Tuning a nanobody against a putative kinase from Paracoccaceae

A methionine juts from a helix of the target, a putative kinase from Paracoccaceae, and two loops of the starting nanobody meet over it. Around it lies a hydrophobic patch edged with glutamates. All structures and binding effects here are computed estimates that only experiments could confirm.

Target sequence: MIDWTQVDEMKLEMGTGFNEVVSMFLDEVGEVIARLESGADPETLGADLHFLKGATLNLGFSDFADMCESGERLVQQDRGDAVDIDALLVCYRASREVFCARLALNAA

Starting nanobody: DVQLVESGGGLVQPGGSLRLSCAYSGSILLIRRMDWYRQAPGKERELVAGIEIGDGDYADSTNYADSVKGRFTISRDSAKNTVYLQMNSLKPEDTAVYYCNARLSYKNWSGSYWGQGTQVTVSS

Numbering runs sequentially along each chain, not by an antibody scheme. The methionine is target M24, contacted by the binder's S27 and L30 in CDR1 and W109 in CDR3. Each mutant is built on and compared with the incumbent, the best design so far.

1. The K107R mutation is predicted to hurt binding. In CDR3, K107 forms salt bridges with target E9 and E13 and a hydrogen bond with Q6. Arginine keeps the charge, yet the mutant has no reliable pose. Its broader, flatter tip may fit this spot less well, so lysine stays.

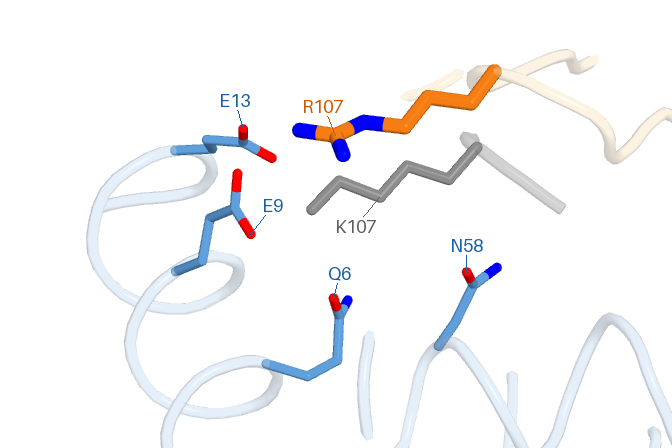
K107R laid onto the incumbent's pose near Q6, E9, E13 and N58, with the old side chain gray, the new one orange and target residues blue. These views use one predicted model apiece and draw its polar contacts as dashes; a bond that most other predictions lack is treated as absent in the text.

2. The mutant carrying L30W is expected to bind far less well than the incumbent. L30 nestles among target M14, V21, M24 and F25, whereas the tryptophan mutant cannot be placed with confidence. Both residues are hydrophobic, so the likely problem is fitting a large, rigid ring into this space.

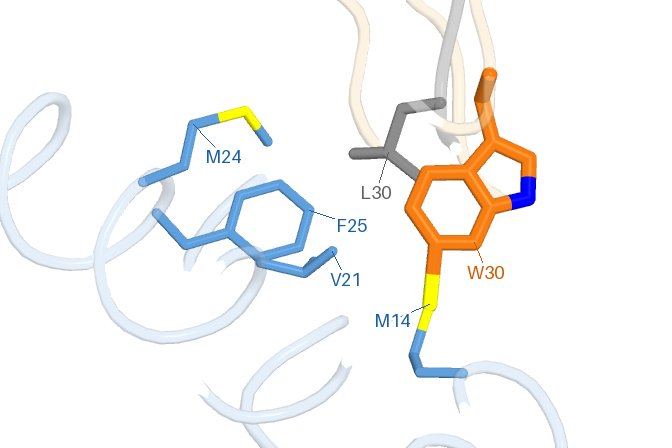
L30W with target M14, V21, M24 and F25.

3. With G26E and W109F together, the binder's modelled hold on the target loosens greatly. G26 in CDR1 only grazes target E20, while W109 lies against M24, F25, F51 and A55. No dependable pose emerges. Glutamate could repel E20 and phenylalanine could underfill the patch, but the pair cannot separate these effects.

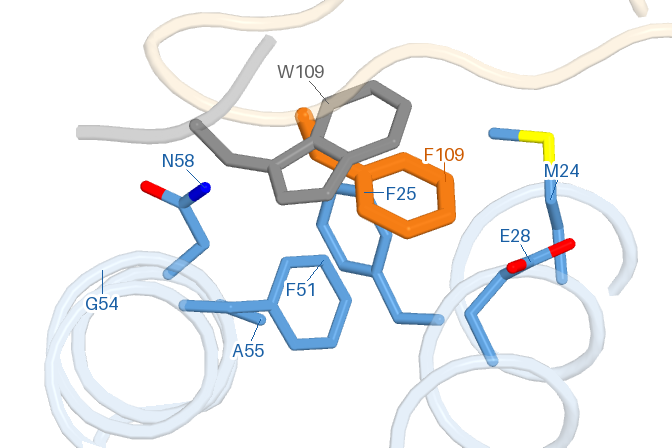
W109F with target M24, F25, E28, F51, G54, A55 and N58.

4. W109D renders the binder far less potent in the prediction. It replaces the large ring covering target M24, F25, F51 and A55 with a short, charged group, and the pose becomes uncertain. Aspartate probably covers little of this surface and pays heavily for shedding its water.

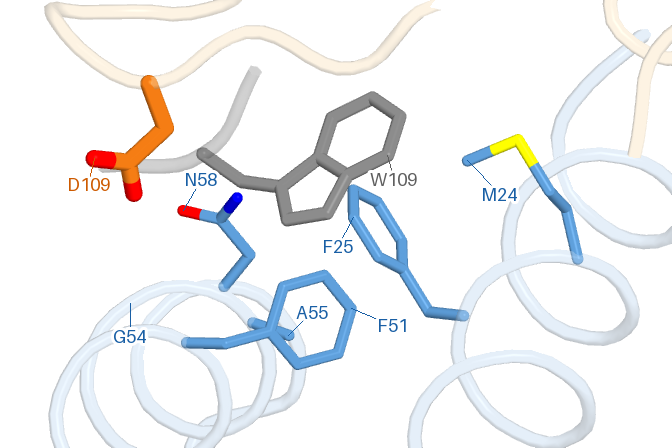
W109D laid onto the incumbent's pose beside target M24, F25, F51 and A55.

5. The S27P mutation is predicted to help binding. Serine touches target M24 and hydrogen-bonds to the backbone of E20. Proline gives up that bond but rests against E20, V21 and M24, suggesting that nonpolar contact, and perhaps a stiffer CDR1, is worth more here. Elsewhere, binder V2 reaches M24, Y113 settles against E28 and D1 moves away from the like-charged E28, although L30 loses F25. This mutant becomes the incumbent.

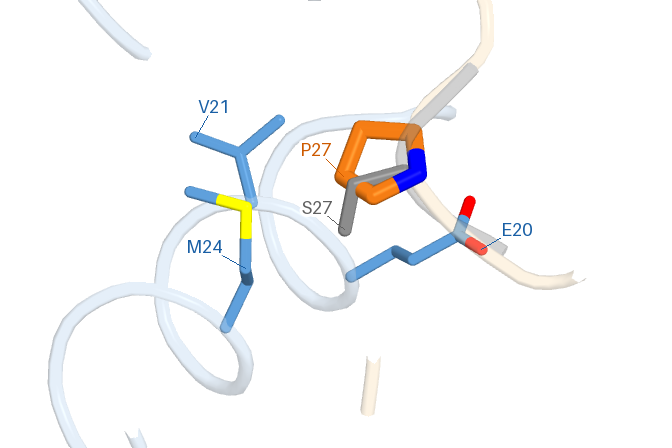
S27P with target E20, V21 and M24.

6. Carrying L30E, the binder falls far behind the incumbent in predicted binding. Leucine's contacts with target M14, V21 and M24 give way to an unresolved pose, plausibly because a carboxylate finds no partner among these nonpolar side chains. Together with L30W, this suggests that both size and hydrophobicity matter here.

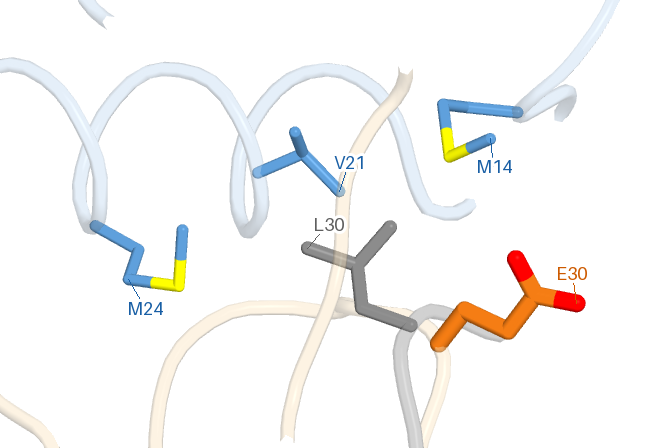
L30E laid onto the incumbent's pose beside target M14, V21 and M24.

7. With Y113H present, the binder's grip is expected to loosen sharply. Y113 in CDR3 both leans on target E28 and hydrogen-bonds to it, while the histidine mutant has no trustworthy pose. Histidine can also donate a hydrogen bond, but it may be too short to do both jobs.

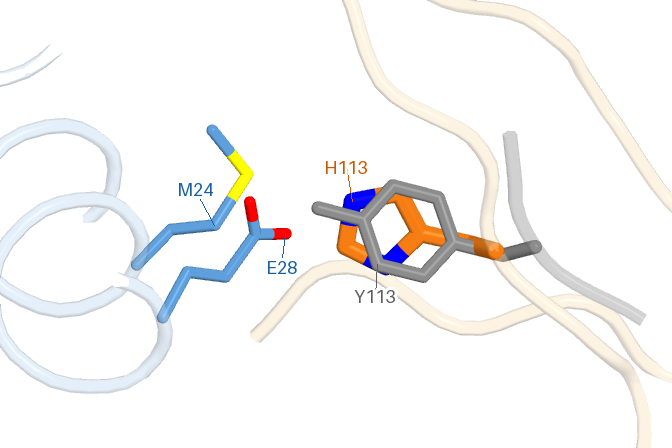
Y113H with target M24 and E28.

8. K107D makes the binder a far weaker partner in the model. Lysine pairs with target E9 and E13, whereas aspartate would bring a negative charge to those acids, and no convincing pose results. Repulsion is the likely cause, though K107R suggests that shape matters as well as charge.

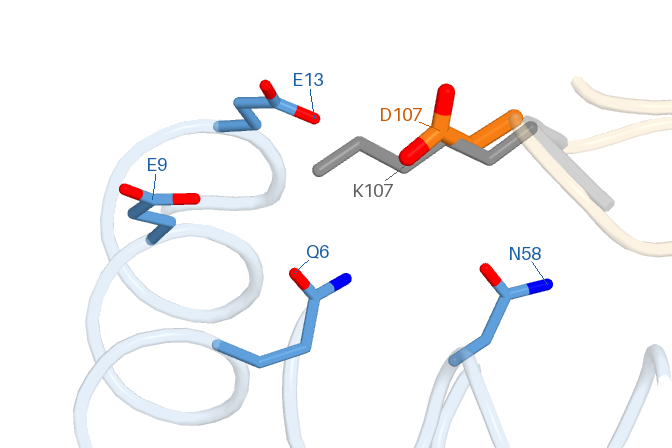
K107D with target Q6, E9, E13 and N58.

9. The W109Y mutation is computed to weaken binding. Tyrosine keeps the contacts with target M24, F25, F51 and A55 but misses G54, which tryptophan touches in the incumbent. An aromatic ring thus preserves most of the arrangement, but the larger indole seems to fill the patch better.

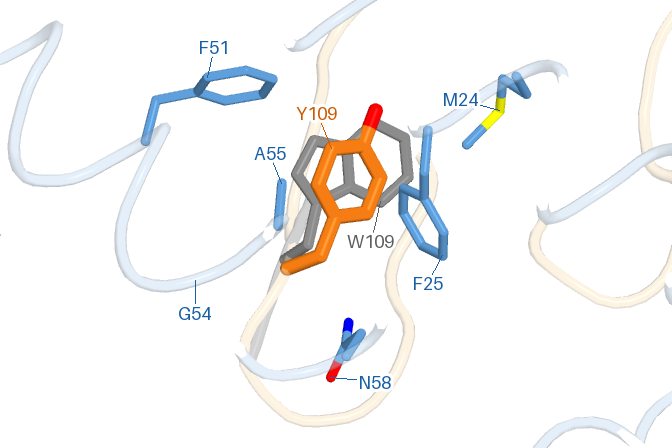
W109Y with target M24, F25, F51, G54, A55 and N58.

10. The mutant carrying N108Y is predicted to outperform the incumbent. In CDR3, asparagine sits against target G54 and L57 and hydrogen-bonds to N58. Tyrosine keeps G54 and L57, adds packing against N58 and bonds to it through the backbone. Because glycine has no side chain, G54 probably offers a flat stretch of helix that suits a ring. N108Y is carried forward.

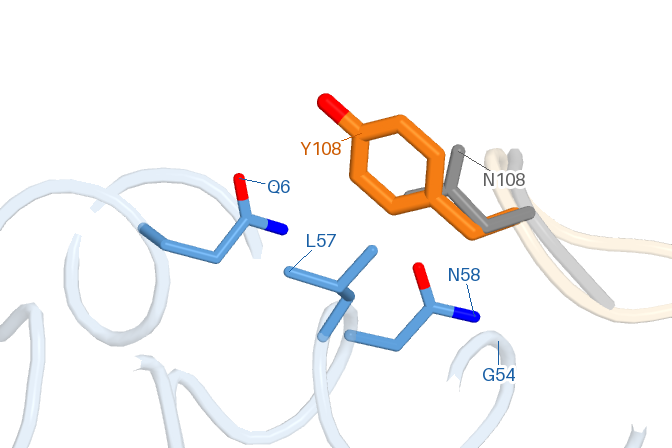
N108Y with target Q6, G54, L57 and N58.

11. With L104W in place, the predicted hold on the target is much looser. L104 in CDR3 hardly reaches target M24. Tryptophan makes firm contact with it, and binder K107 regains a hydrogen bond to Q6. These gains do not explain the result, a reminder that added contact need not improve a design. Leucine stays.

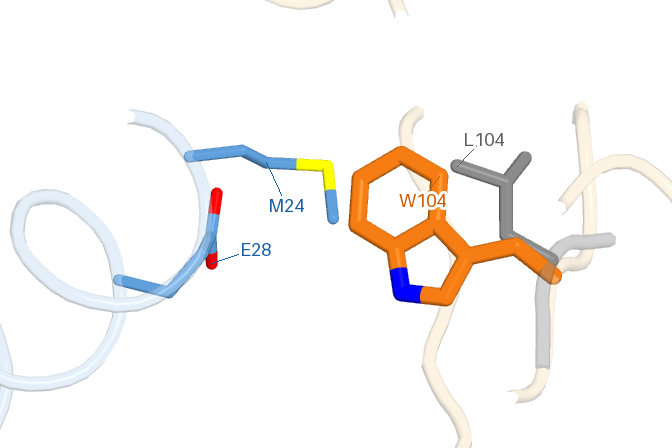
L104W with target M24 and E28.

12. G111H renders the binder more potent in the prediction. This CDR3 glycine has no lasting contact, whereas histidine lies against target F51, plausibly extending the aromatic packing around binder W109. Meanwhile, W109 touches G54 again, L30 trades M14 for F25, and D1 drifts back toward E28. This mutant is the new incumbent.

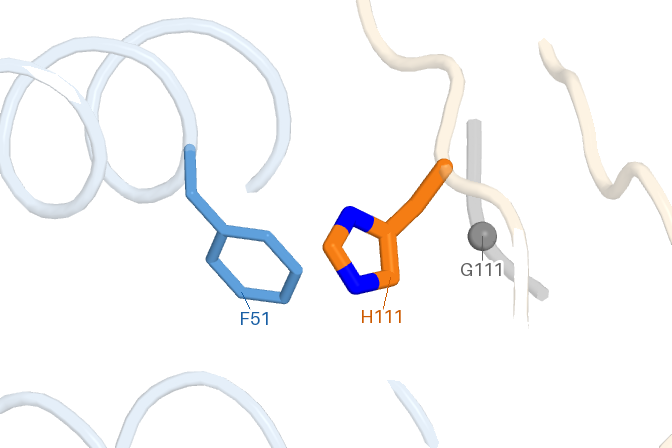
G111H with target F51.

13. Together, W109F and Y113G are predicted to hurt binding severely. F109 keeps target M24, F25, F51 and A55 but loses G54. G113 gives up tyrosine's hydrogen bond and packing with E28, and binder L30 slips off F25. Either mutation could contribute, since other substitutions at each position also fare poorly on their own.

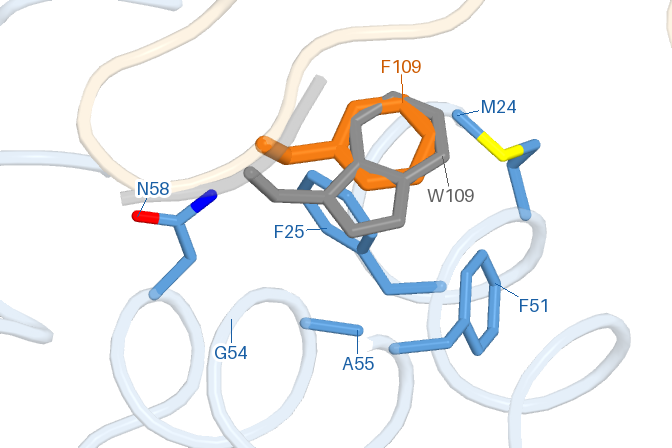
W109F with target M24, F25, F51, G54, A55 and N58.

14. The mutant carrying G26L and R103D is expected to bind better than the incumbent. L26 only brushes target E20, as glycine does, and CDR3 position 103 has no steady contact before or after. The differences lie in the binder's framework, where Q3 gains a hydrogen bond to target E28 and D1 leaves that acid's vicinity. The benefit may therefore be indirect, and neither mutation can be credited alone. Both are kept.

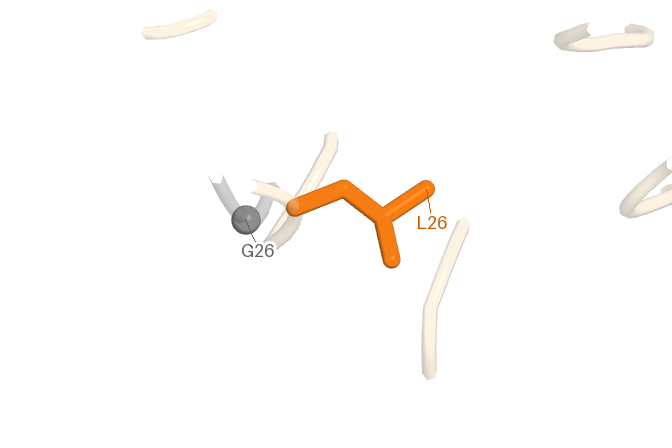
G26L, with no target residue close enough to be drawn.

15. With Y106K present, the binder's computed hold weakens greatly. Y106 in CDR3 lies against target M10, E13, M14 and N58, hydrogen-bonds to E13 and uses its backbone to bond to N58. The lysine mutant finds no credible pose. Although lysine could pair with E13, a flexible chain probably cannot replace the ring's packing against the methionines.

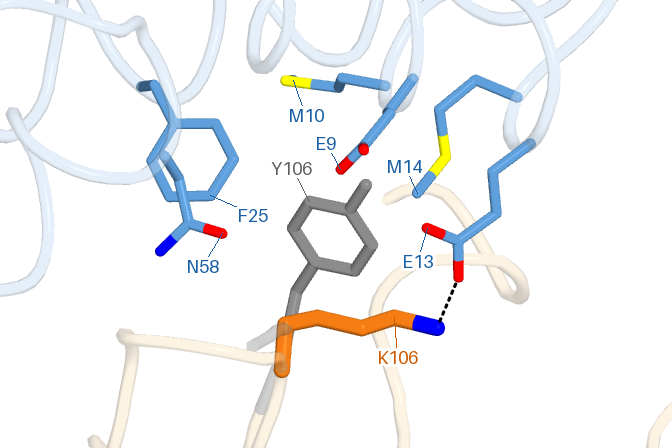
Y106K with target E9, M10, E13, M14, F25 and N58.

16. P27Y and Y113V together leave the binder far less potent in the model. Y27 touches target M14 in place of proline's E20, V21 and M24, and V113 has none of tyrosine's hold on E28. Binder L30 loses M24 and F25, Q3 loses its bond to E28, and D1 approaches that acid again, though V2 gains M24. The interface appears to shift, with each mutation's share unknown. The incumbent stands.

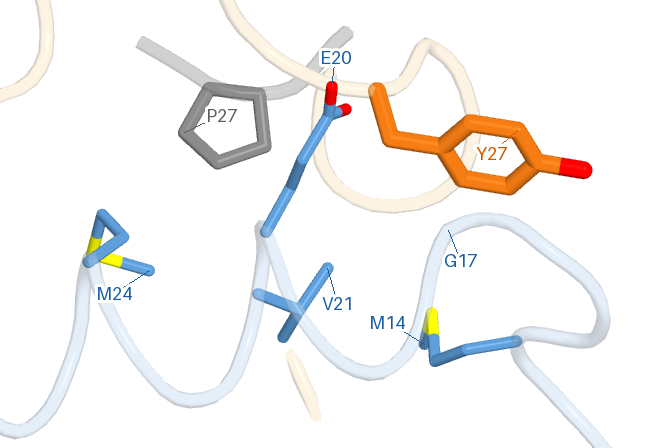
P27Y with target M14, G17, E20, V21 and M24.

The best design overall is mutant 14, which carries G26L, S27P, R103D, N108Y and G111H. It is predicted to bind far better than the starting nanobody, with a confidently modelled interface.

Final nanobody: DVQLVESGGGLVQPGGSLRLSCAYSLPILLIRRMDWYRQAPGKERELVAGIEIGDGDYADSTNYADSVKGRFTISRDSAKNTVYLQMNSLKPEDTAVYYCNADLSYKYWSHSYWGQGTQVTVSS

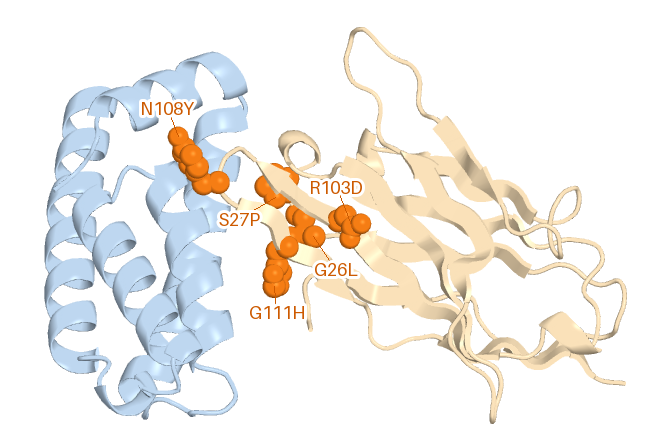
The whole final complex, with the target pale blue, the binder pale orange and side chains that differ from the start as orange spheres.

For this target, the predictions favor close-fitting cover of the hydrophobic patch. Tryptophan at binder position 109 spans target M24, F25, F51, G54 and A55. In CDR1, proline at 27 and leucine at 30 suit the surface around V21 and M24, while L29 meets M14. Rings also do well at the margins, with tyrosine at 108 over target G54, L57 and N58, and histidine at 111 against F51.

The acidic rim favors specific partners: lysine at binder position 107 for target E9 and E13, tyrosine at 106 for E13 and the nearby methionines, and tyrosine at 113 for E28, assisted by framework Q3. L26 and D103 are supported only as a pair. The predictions argue against acids at 30, 107 or 109, tryptophan at 30 or 104, lysine at 106, and smaller side chains at 109 or 113. Even conservative swaps such as K107R and W109Y reduce predicted binding, so a side chain appears to need the right shape as well as the right chemistry.